Side-chain chemistry of a minibinder against a HicB-like antitoxin

This site on a bacterial HicB-like antitoxin domain-containing protein poses a mixed chemical problem: it offers a largely nonpolar strand alongside a helix where leucines lie among acidic side chains. The structures and outcomes here all come from computational prediction, with nothing measured at the bench.

Target sequence: MKYVIIIHKDSESDYGVTVPDLPGCFSAGSTLDEAIENTREAIECHLEGLLLDGESVPAPLPVEIHQLNPNYLGGTWSTIHLDFNDENFHYLISTS

Starting 64-residue minibinder: PPIRKIEMENPTVEEWKEEFRKNGVEILRQTEVGGSTYLKVFVSGFEFYNFIPPPRRKVTLFFP

This is the structural model for those sequences.
């Protein structure tokens, strides 16, 4: 599955990453490769948390919709691919 | 806007929760699954999920 990401960096900062389809999913890294892998882990944790709460995995919106949001100006747009499969989710709780 | 980080090596669940409280991270729920502890937290207007899975030695939260 794929999610759109926004990568930000200024001259003094680490790489920062935002995942527009998953509010509350942020990451960073000192290199681009580190930031991307940290983002993959953050997305997986977020999706696992949604499933633990009994919620469904959000469907990604088109990048063009997110590009209309002025809060995302100045970033580099990309996609991130995950091997997340909710049918094989290993951390399901037996409810409470 | 800069992304902030909380990171600890080999924390206990209680040490991790205390570090969250010190940084203004509110703990909403704790859930135990398969030897891992999941925390649902609130900070900067967002809800986050964070967890302490074995055998992980380092636990990290990134937030705005």
């Amino acid at each position: 599955m794929k999610y759109v990401i926004i990568i930000h960096k200024d001259s003094e900062s680490d790489y920062g990453v935002t995942v527009p389809d998953l509010p509350g999913c942020f990451s960073a890294g000192s290199t681009l490769d580190e930031a991307i892998e940290n983002t993959r882990e953050a997305i997986e944790c977020h999706l696992e948390g949604l499933l633990l709460d009994g919620e469904s995995v959000p469907a990604p919106l088109p990048v063009e919709i997110h590009q209309l949001n002025p809060n995302y100006l100045g970033g580099t747009w990309s996609t991130i691919h995950l091997d997340f499969n909710d049918e094989n989710f290993h951390y399901l709780i037996s409810t409470s | 806007p800069p992304i902030r980080k909380i990171e600890m090596e080999n924390p206990t669940v209680e040490e991790w929760k205390e570090e969250f409280r010190k940084n203004g991270v509110e703990i909403l729920r704790q859930t135990e699954v398969g030897g891992s502890t999941y925390l649902k937290v609130f900070v900067s207007g967002f809800e986050f999920y964070n967890f302490i899975p074995p055998p992980r030695r380092k636990v990290t939260l990134f937030f705005p």

Each variant is made from the incumbent, the best design so far, and compared with it. Substitutions carry forward only when a variant becomes the incumbent.

Binder Pro64, in the terminal loop, rests against target Phe26. Introducing Pro64→Tyr is predicted to leave binding about the same. Tyrosine still meets Phe26, while binder Phe48 loses touch with it, so the larger ring apparently adds little.

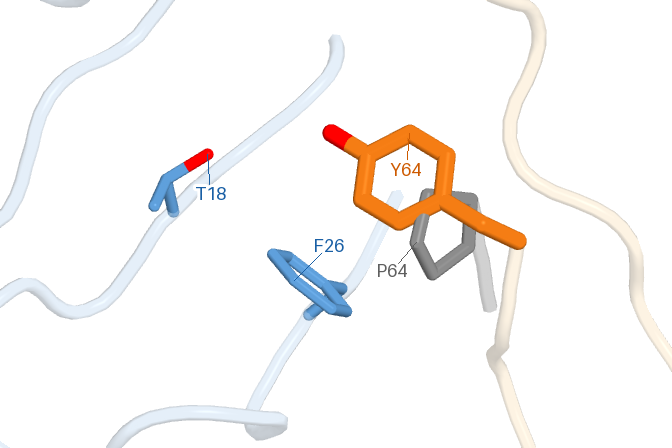
Pro64→Tyr beside target Thr18 and Phe26, with the old side chain gray, the new one orange and target residues blue. Here and below, any dashes link polar atoms that lie close in one sampled model; the text follows the consensus of the predictions, so the two can differ.

Phe48→Gln and Phe62→His alter the binder's fourth and fifth strands, where Phe48 touches target Gly24 and Phe26, and Phe62 touches target Ser27, Ala28 and Asn38. Under this pair, predicted binding is worse. The binder cannot be placed reliably, perhaps because both replacements give up hydrophobic surface.

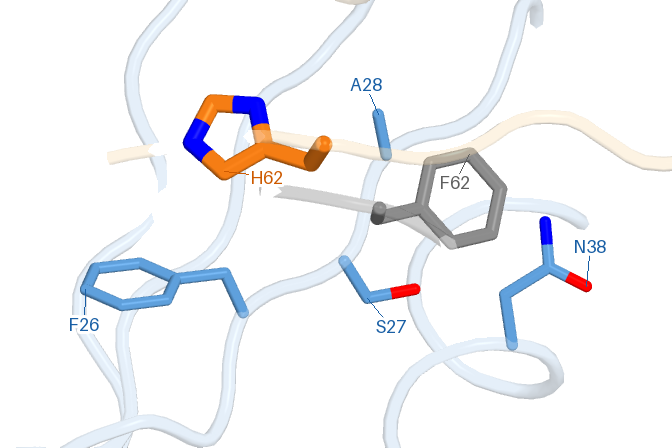
Phe62→His, overlaid on the incumbent's pose, near target Phe26, Ser27, Ala28 and Asn38.

Phe62→Leu alone replaces the ring lying against target Ser27, Ala28 and Asn38. This variant has lower predicted affinity than the incumbent. Its placement is uncertain, which suggests that hydrophobicity is insufficient without the ring's size or flatness.

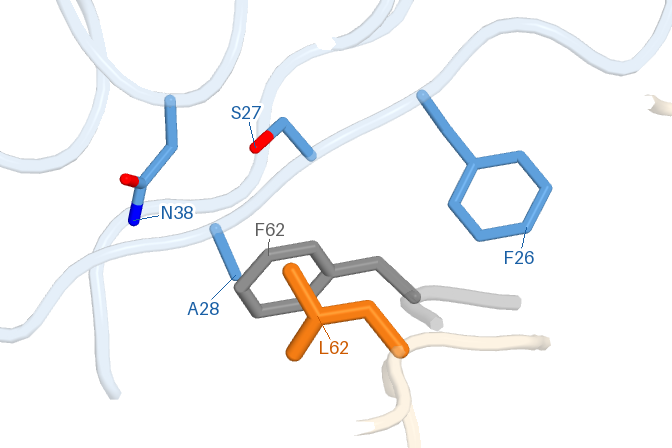
Phe62→Leu near target Phe26, Ser27, Ala28 and Asn38.

Lys40→Arg changes a third-strand salt bridge partner of target Asp53, while Phe46→Val shrinks a fourth-strand residue covering target Pro23, Gly24 and Phe26. The modelled interface is plausibly less stable. No dependable arrangement emerges. Since arginine keeps the charge, I suspect the lost ring, but the effects are not separated.

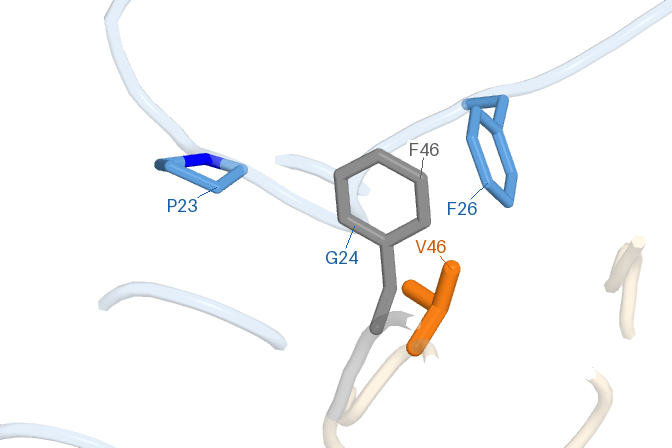
Phe46→Val beside target Pro23, Gly24 and Phe26.

Binder Leu28, on the second strand, has no consistent contact with the target. When Leu28→Ile is applied, binding is expected to stay much the same. Isoleucine makes none either, the likely reason this conservative exchange matters little.

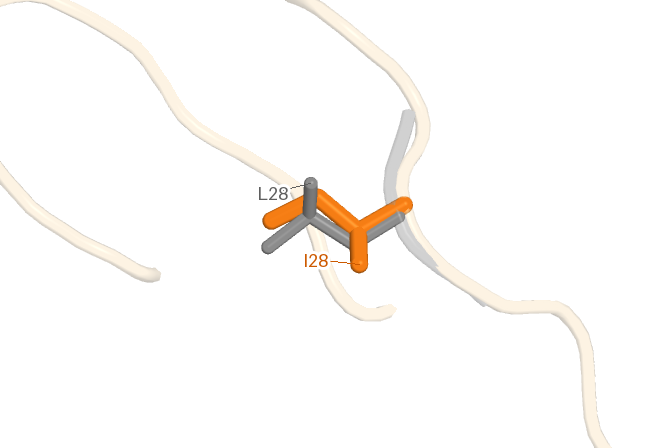
Leu28→Ile, with no target residue near enough to draw.

Tyr38→Ser and Tyr49→Arg face the target helix. Third-strand Tyr38 hydrogen-bonds to target Glu48 and touches Leu52; fourth-strand Tyr49 lies against target Cys45, His46, Gly49 and Leu50 and hydrogen-bonds to Asp53. Introducing both is predicted to lower binding. The complex becomes ill-defined, possibly because neither replacement offers tyrosine's combination of ring and hydroxyl.

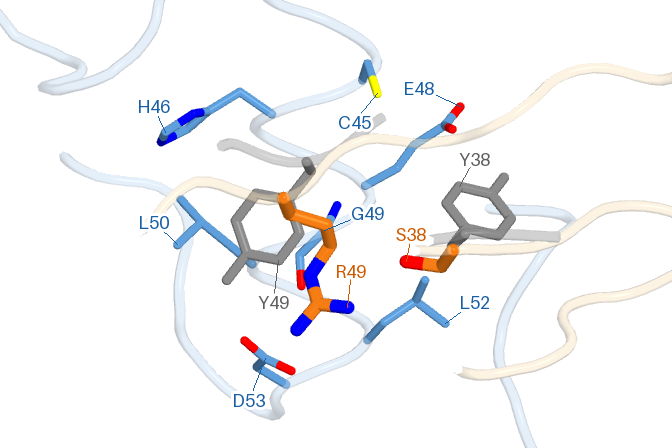
Tyr38→Ser and Tyr49→Arg, overlaid on the incumbent's pose, near target His46, Glu48, Leu52 and Asp53.

Phe62→Glu puts an acid where the ring meets target Ser27, Ala28 and Asn38. Under this substitution, computed binding is worse. No trustworthy contacts emerge, but a carboxylate would probably be costly to bury against this uncharged patch.

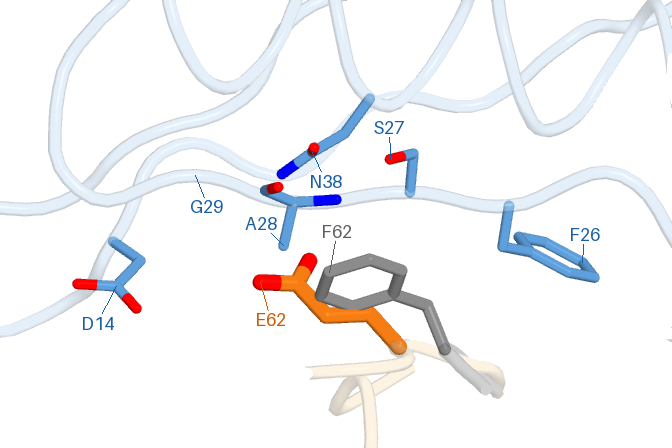
Phe62→Glu, overlaid on the incumbent's pose, near target Asp14, Phe26, Ser27, Ala28 and Asn38.

Pro64→Val changes the terminal residue touching target Phe26. This variant has higher predicted affinity and becomes the incumbent. Valine keeps that contact, and binder Ile3 adds target Gly16 and Ser27. Binder Phe48 trades target Phe26 for Cys25, while binder Tyr49 loses target Cys45. The benefit may come from this resettling, since the local contact does not explain it.

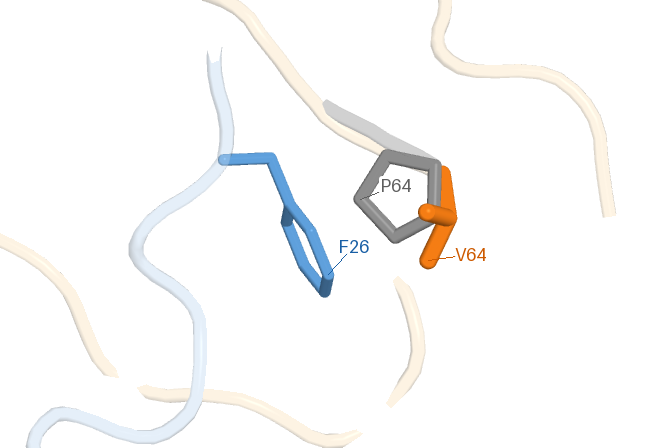
Pro64→Val beside target Phe26.

Phe46→Leu replaces the ring over target Pro23, Gly24 and Phe26, while Asn50→Leu changes a fourth-strand residue that only grazes target Cys45. The modelled interface is plausibly far less stable. The binder finds no convincing position. Losing Phe46's broader packing seems the likelier cause, though Leu50 could contribute.

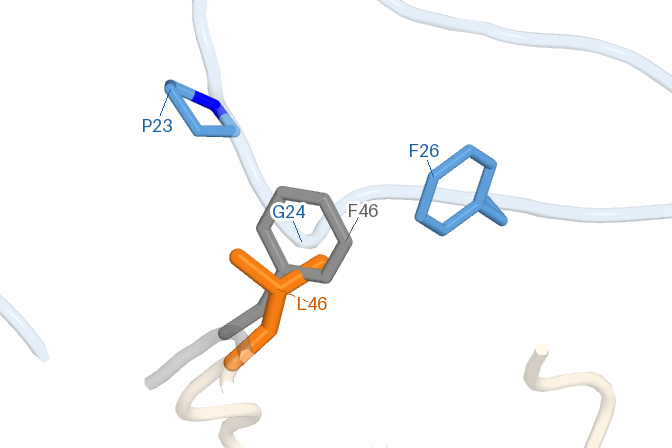
Phe46→Leu beside target Pro23, Gly24 and Phe26.

Binder Tyr49 now lies against target His46, Gly49 and Leu50, with a backbone hydrogen bond to His46 and a hydrogen bond to Asp53. When Tyr49→Arg is applied alone, binding is expected to weaken greatly. The docking is unresolved. Arginine could in principle pair with Asp53, but probably cannot match a flat ring over the helix's glycine.

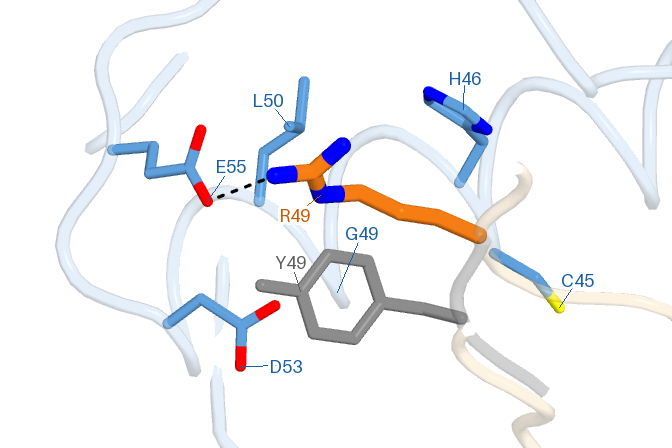
Tyr49→Arg near target His46, Gly49, Leu50 and Asp53.

Binder Phe62 in this incumbent covers target Phe26, Ser27, Ala28 and Asn38. Introducing Phe62→Arg is predicted to lower binding sharply. Again the placement is unreliable. With both charges and leucine faring poorly, the patch seems to prefer an aromatic ring.

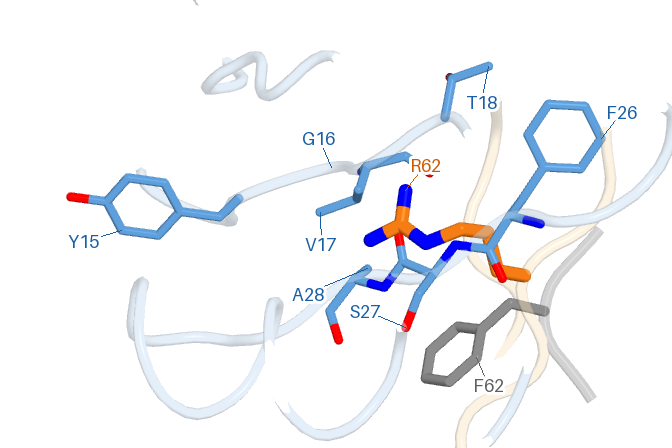
Phe62→Arg, overlaid on the incumbent's pose, near target Gly16, Val17, Phe26, Ser27 and Ala28.

Binder Phe48 currently touches target Gly24, Cys25 and His46. Under Phe48→Ile, predicted binding is far better, and this variant becomes the incumbent. Isoleucine settles against target Gly24 and Phe26, although binder Val33 loses target Ile93 and binder Phe51 eases away from target Cys45. A compact, beta-branched side chain suits a strand and may fit this spot better than the bulky ring.

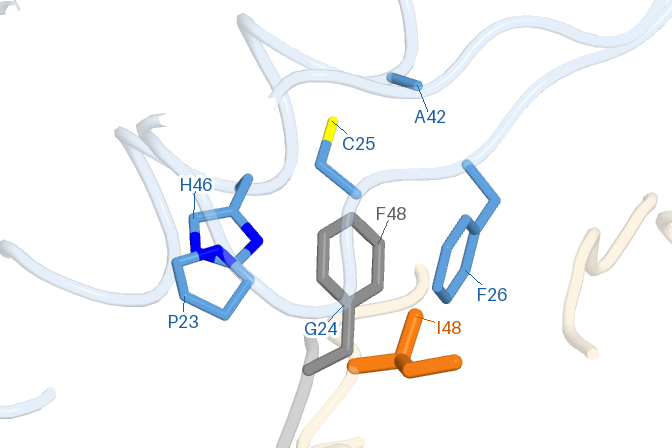
Phe48→Ile near target Gly24, Cys25, Phe26 and His46.

Phe51→Lys replaces a fourth-strand ring that only brushes target Cys45, and Val64→Pro restores the starting residue against target Phe26. This variant has far higher predicted affinity, and both substitutions pass into the new incumbent. Lys51 forms a salt bridge with target Glu48, and Pro64 keeps the Phe26 contact. Binder Thr31 gains target Leu52, and binder Val33 gains target Phe89 and Leu92. Exchanging an underused ring for a charge pair is an attractive explanation, but the lysine is never tested alone.

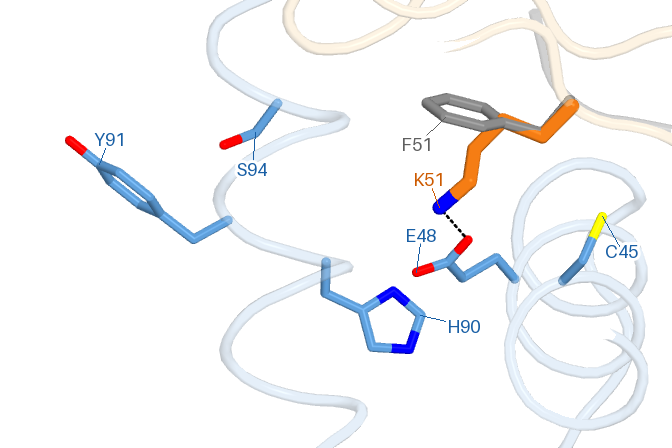
Phe51→Lys near target Cys45, Glu48, His90, Tyr91 and Ser94.

Binder Lys40 forms a salt bridge with target Asp53. After Lys40→His, the modelled interface is plausibly far less stable. No clear binding geometry remains. Histidine is shorter and mostly neutral, so it probably lacks both the reach and the charge for this pairing.

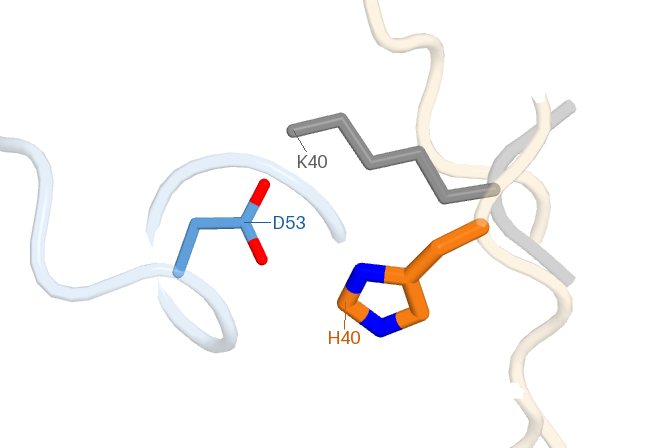
Lys40→His, overlaid on the incumbent's pose, near target Asp53.

Binder Arg29, on the second strand, also pairs with target Asp53. When Arg29→Pro is applied, binding is expected to weaken greatly. Proline makes no lasting contact and binder Val33 loses target Leu92, although binder Pro55 and Arg56 reach target Glu41 and Asn38, respectively. The cause could be the missing salt bridge, distortion of the strand by proline, or both.

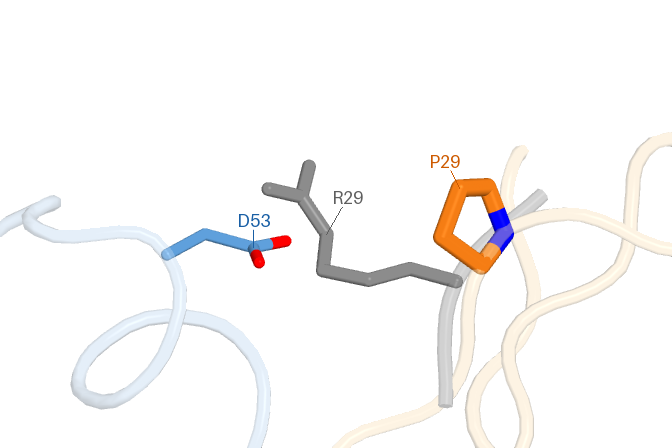
Arg29→Pro near target Asp53.

Val59→Gln and Phe62→Tyr share the fifth strand, where Val59 makes no regular target contact and Phe62 covers target Phe26, Ser27, Ala28 and Asn38. Introducing both is predicted to leave binding about the same. Gln59 stays out of the interface, while Tyr62 keeps the strand packing and hydrogen-bonds to target Asn38 and the Ala28 backbone. Binder Pro55 and Arg56 gain target Glu41, and binder Val33 loses target Phe89. The new hydrogen bonds may merely repay the cost of stripping water from the hydroxyl.

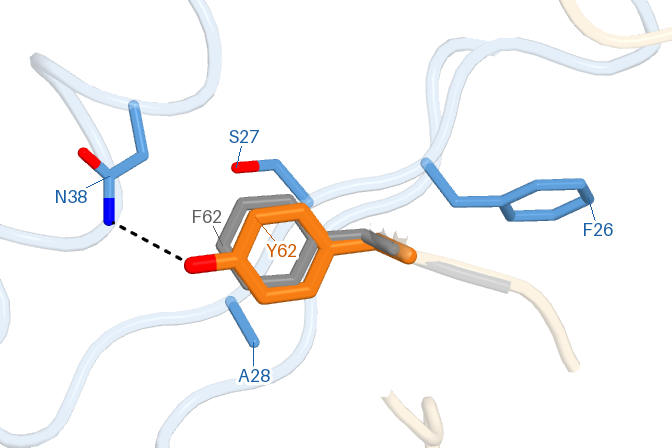
Phe62→Tyr near target Phe26, Ser27, Ala28 and Asn38.

Phe46→Asp and Phe62→Tyr change, respectively, the ring on target Gly24 and Phe26 and the ring spanning target Phe26 to Ala28 and Asn38. Under this pair, predicted binding is far worse. Asp46 retains only Gly24, and Tyr62 lies on the strand without its hydrogen bonds. Binder Ile48 loses target Phe26, and binder Ile3 trades target Gly16 for Asp14. Because tyrosine is tolerated in the previous variant, the acid on a nonpolar patch is the likelier cause.

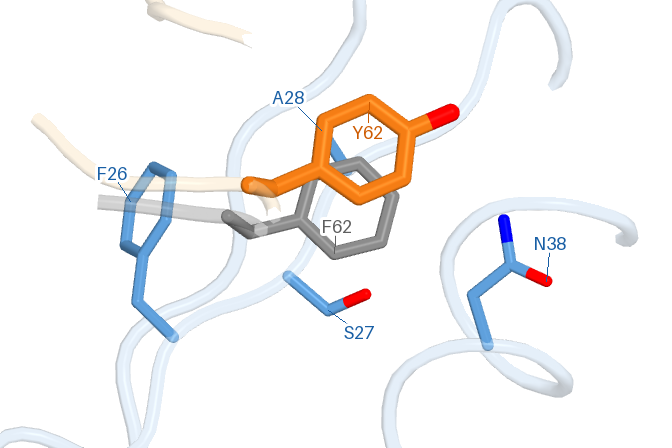
Phe62→Tyr beside target Phe26, Ser27, Ala28 and Asn38.

The best design overall is the Phe51→Lys, Val64→Pro variant. It differs from the start only by Phe48→Ile and Phe51→Lys, and is predicted to bind far better, through a confidently modelled interface.

Final sequence: PPIRKIEMENPTVEEWKEEFRKNGVEILRQTEVGGSTYLKVFVSGFEIYNKIPPPRRKVTLFFP

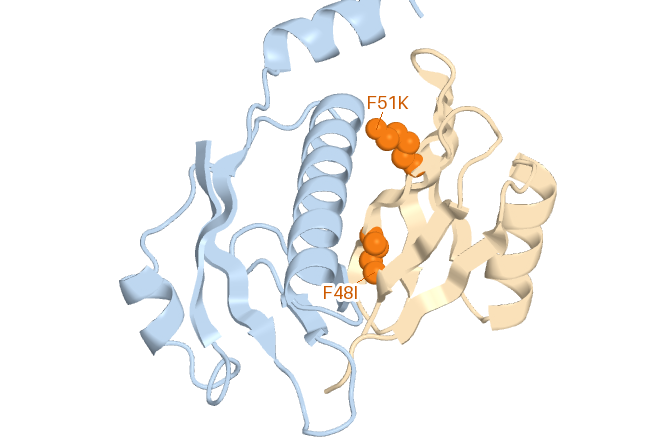
The final complex, with the target pale blue, the binder pale orange and the Phe48→Ile and Phe51→Lys side chains as orange spheres.

Over the target's stretch from Gly24 to Ala28, the predictions favor well-fitted nonpolar cover: phenylalanine at binder position 46, isoleucine at 48, and phenylalanine or tyrosine at 62, supported by Ile3. Position 64 is more permissive. Valine is preferred to proline when tested alone, yet the best design carries proline.

Along the target helix, they favor binder Tyr38 and Tyr49 for packing and hydrogen bonding, with long cations facing the acids: binder Arg29 and Lys40 at target Asp53, and probably Lys51 at target Glu48. Binder Thr31 and Val33 add cover around target Leu52, with Val33 also reaching Phe89 and Leu92. The predictions argue against charge or leucine at binder position 62, arginine at 49, histidine at 40 and proline at 29. On the weaker evidence of paired substitutions, they also discourage giving up the rings at 38 and 46 or making position 48 polar.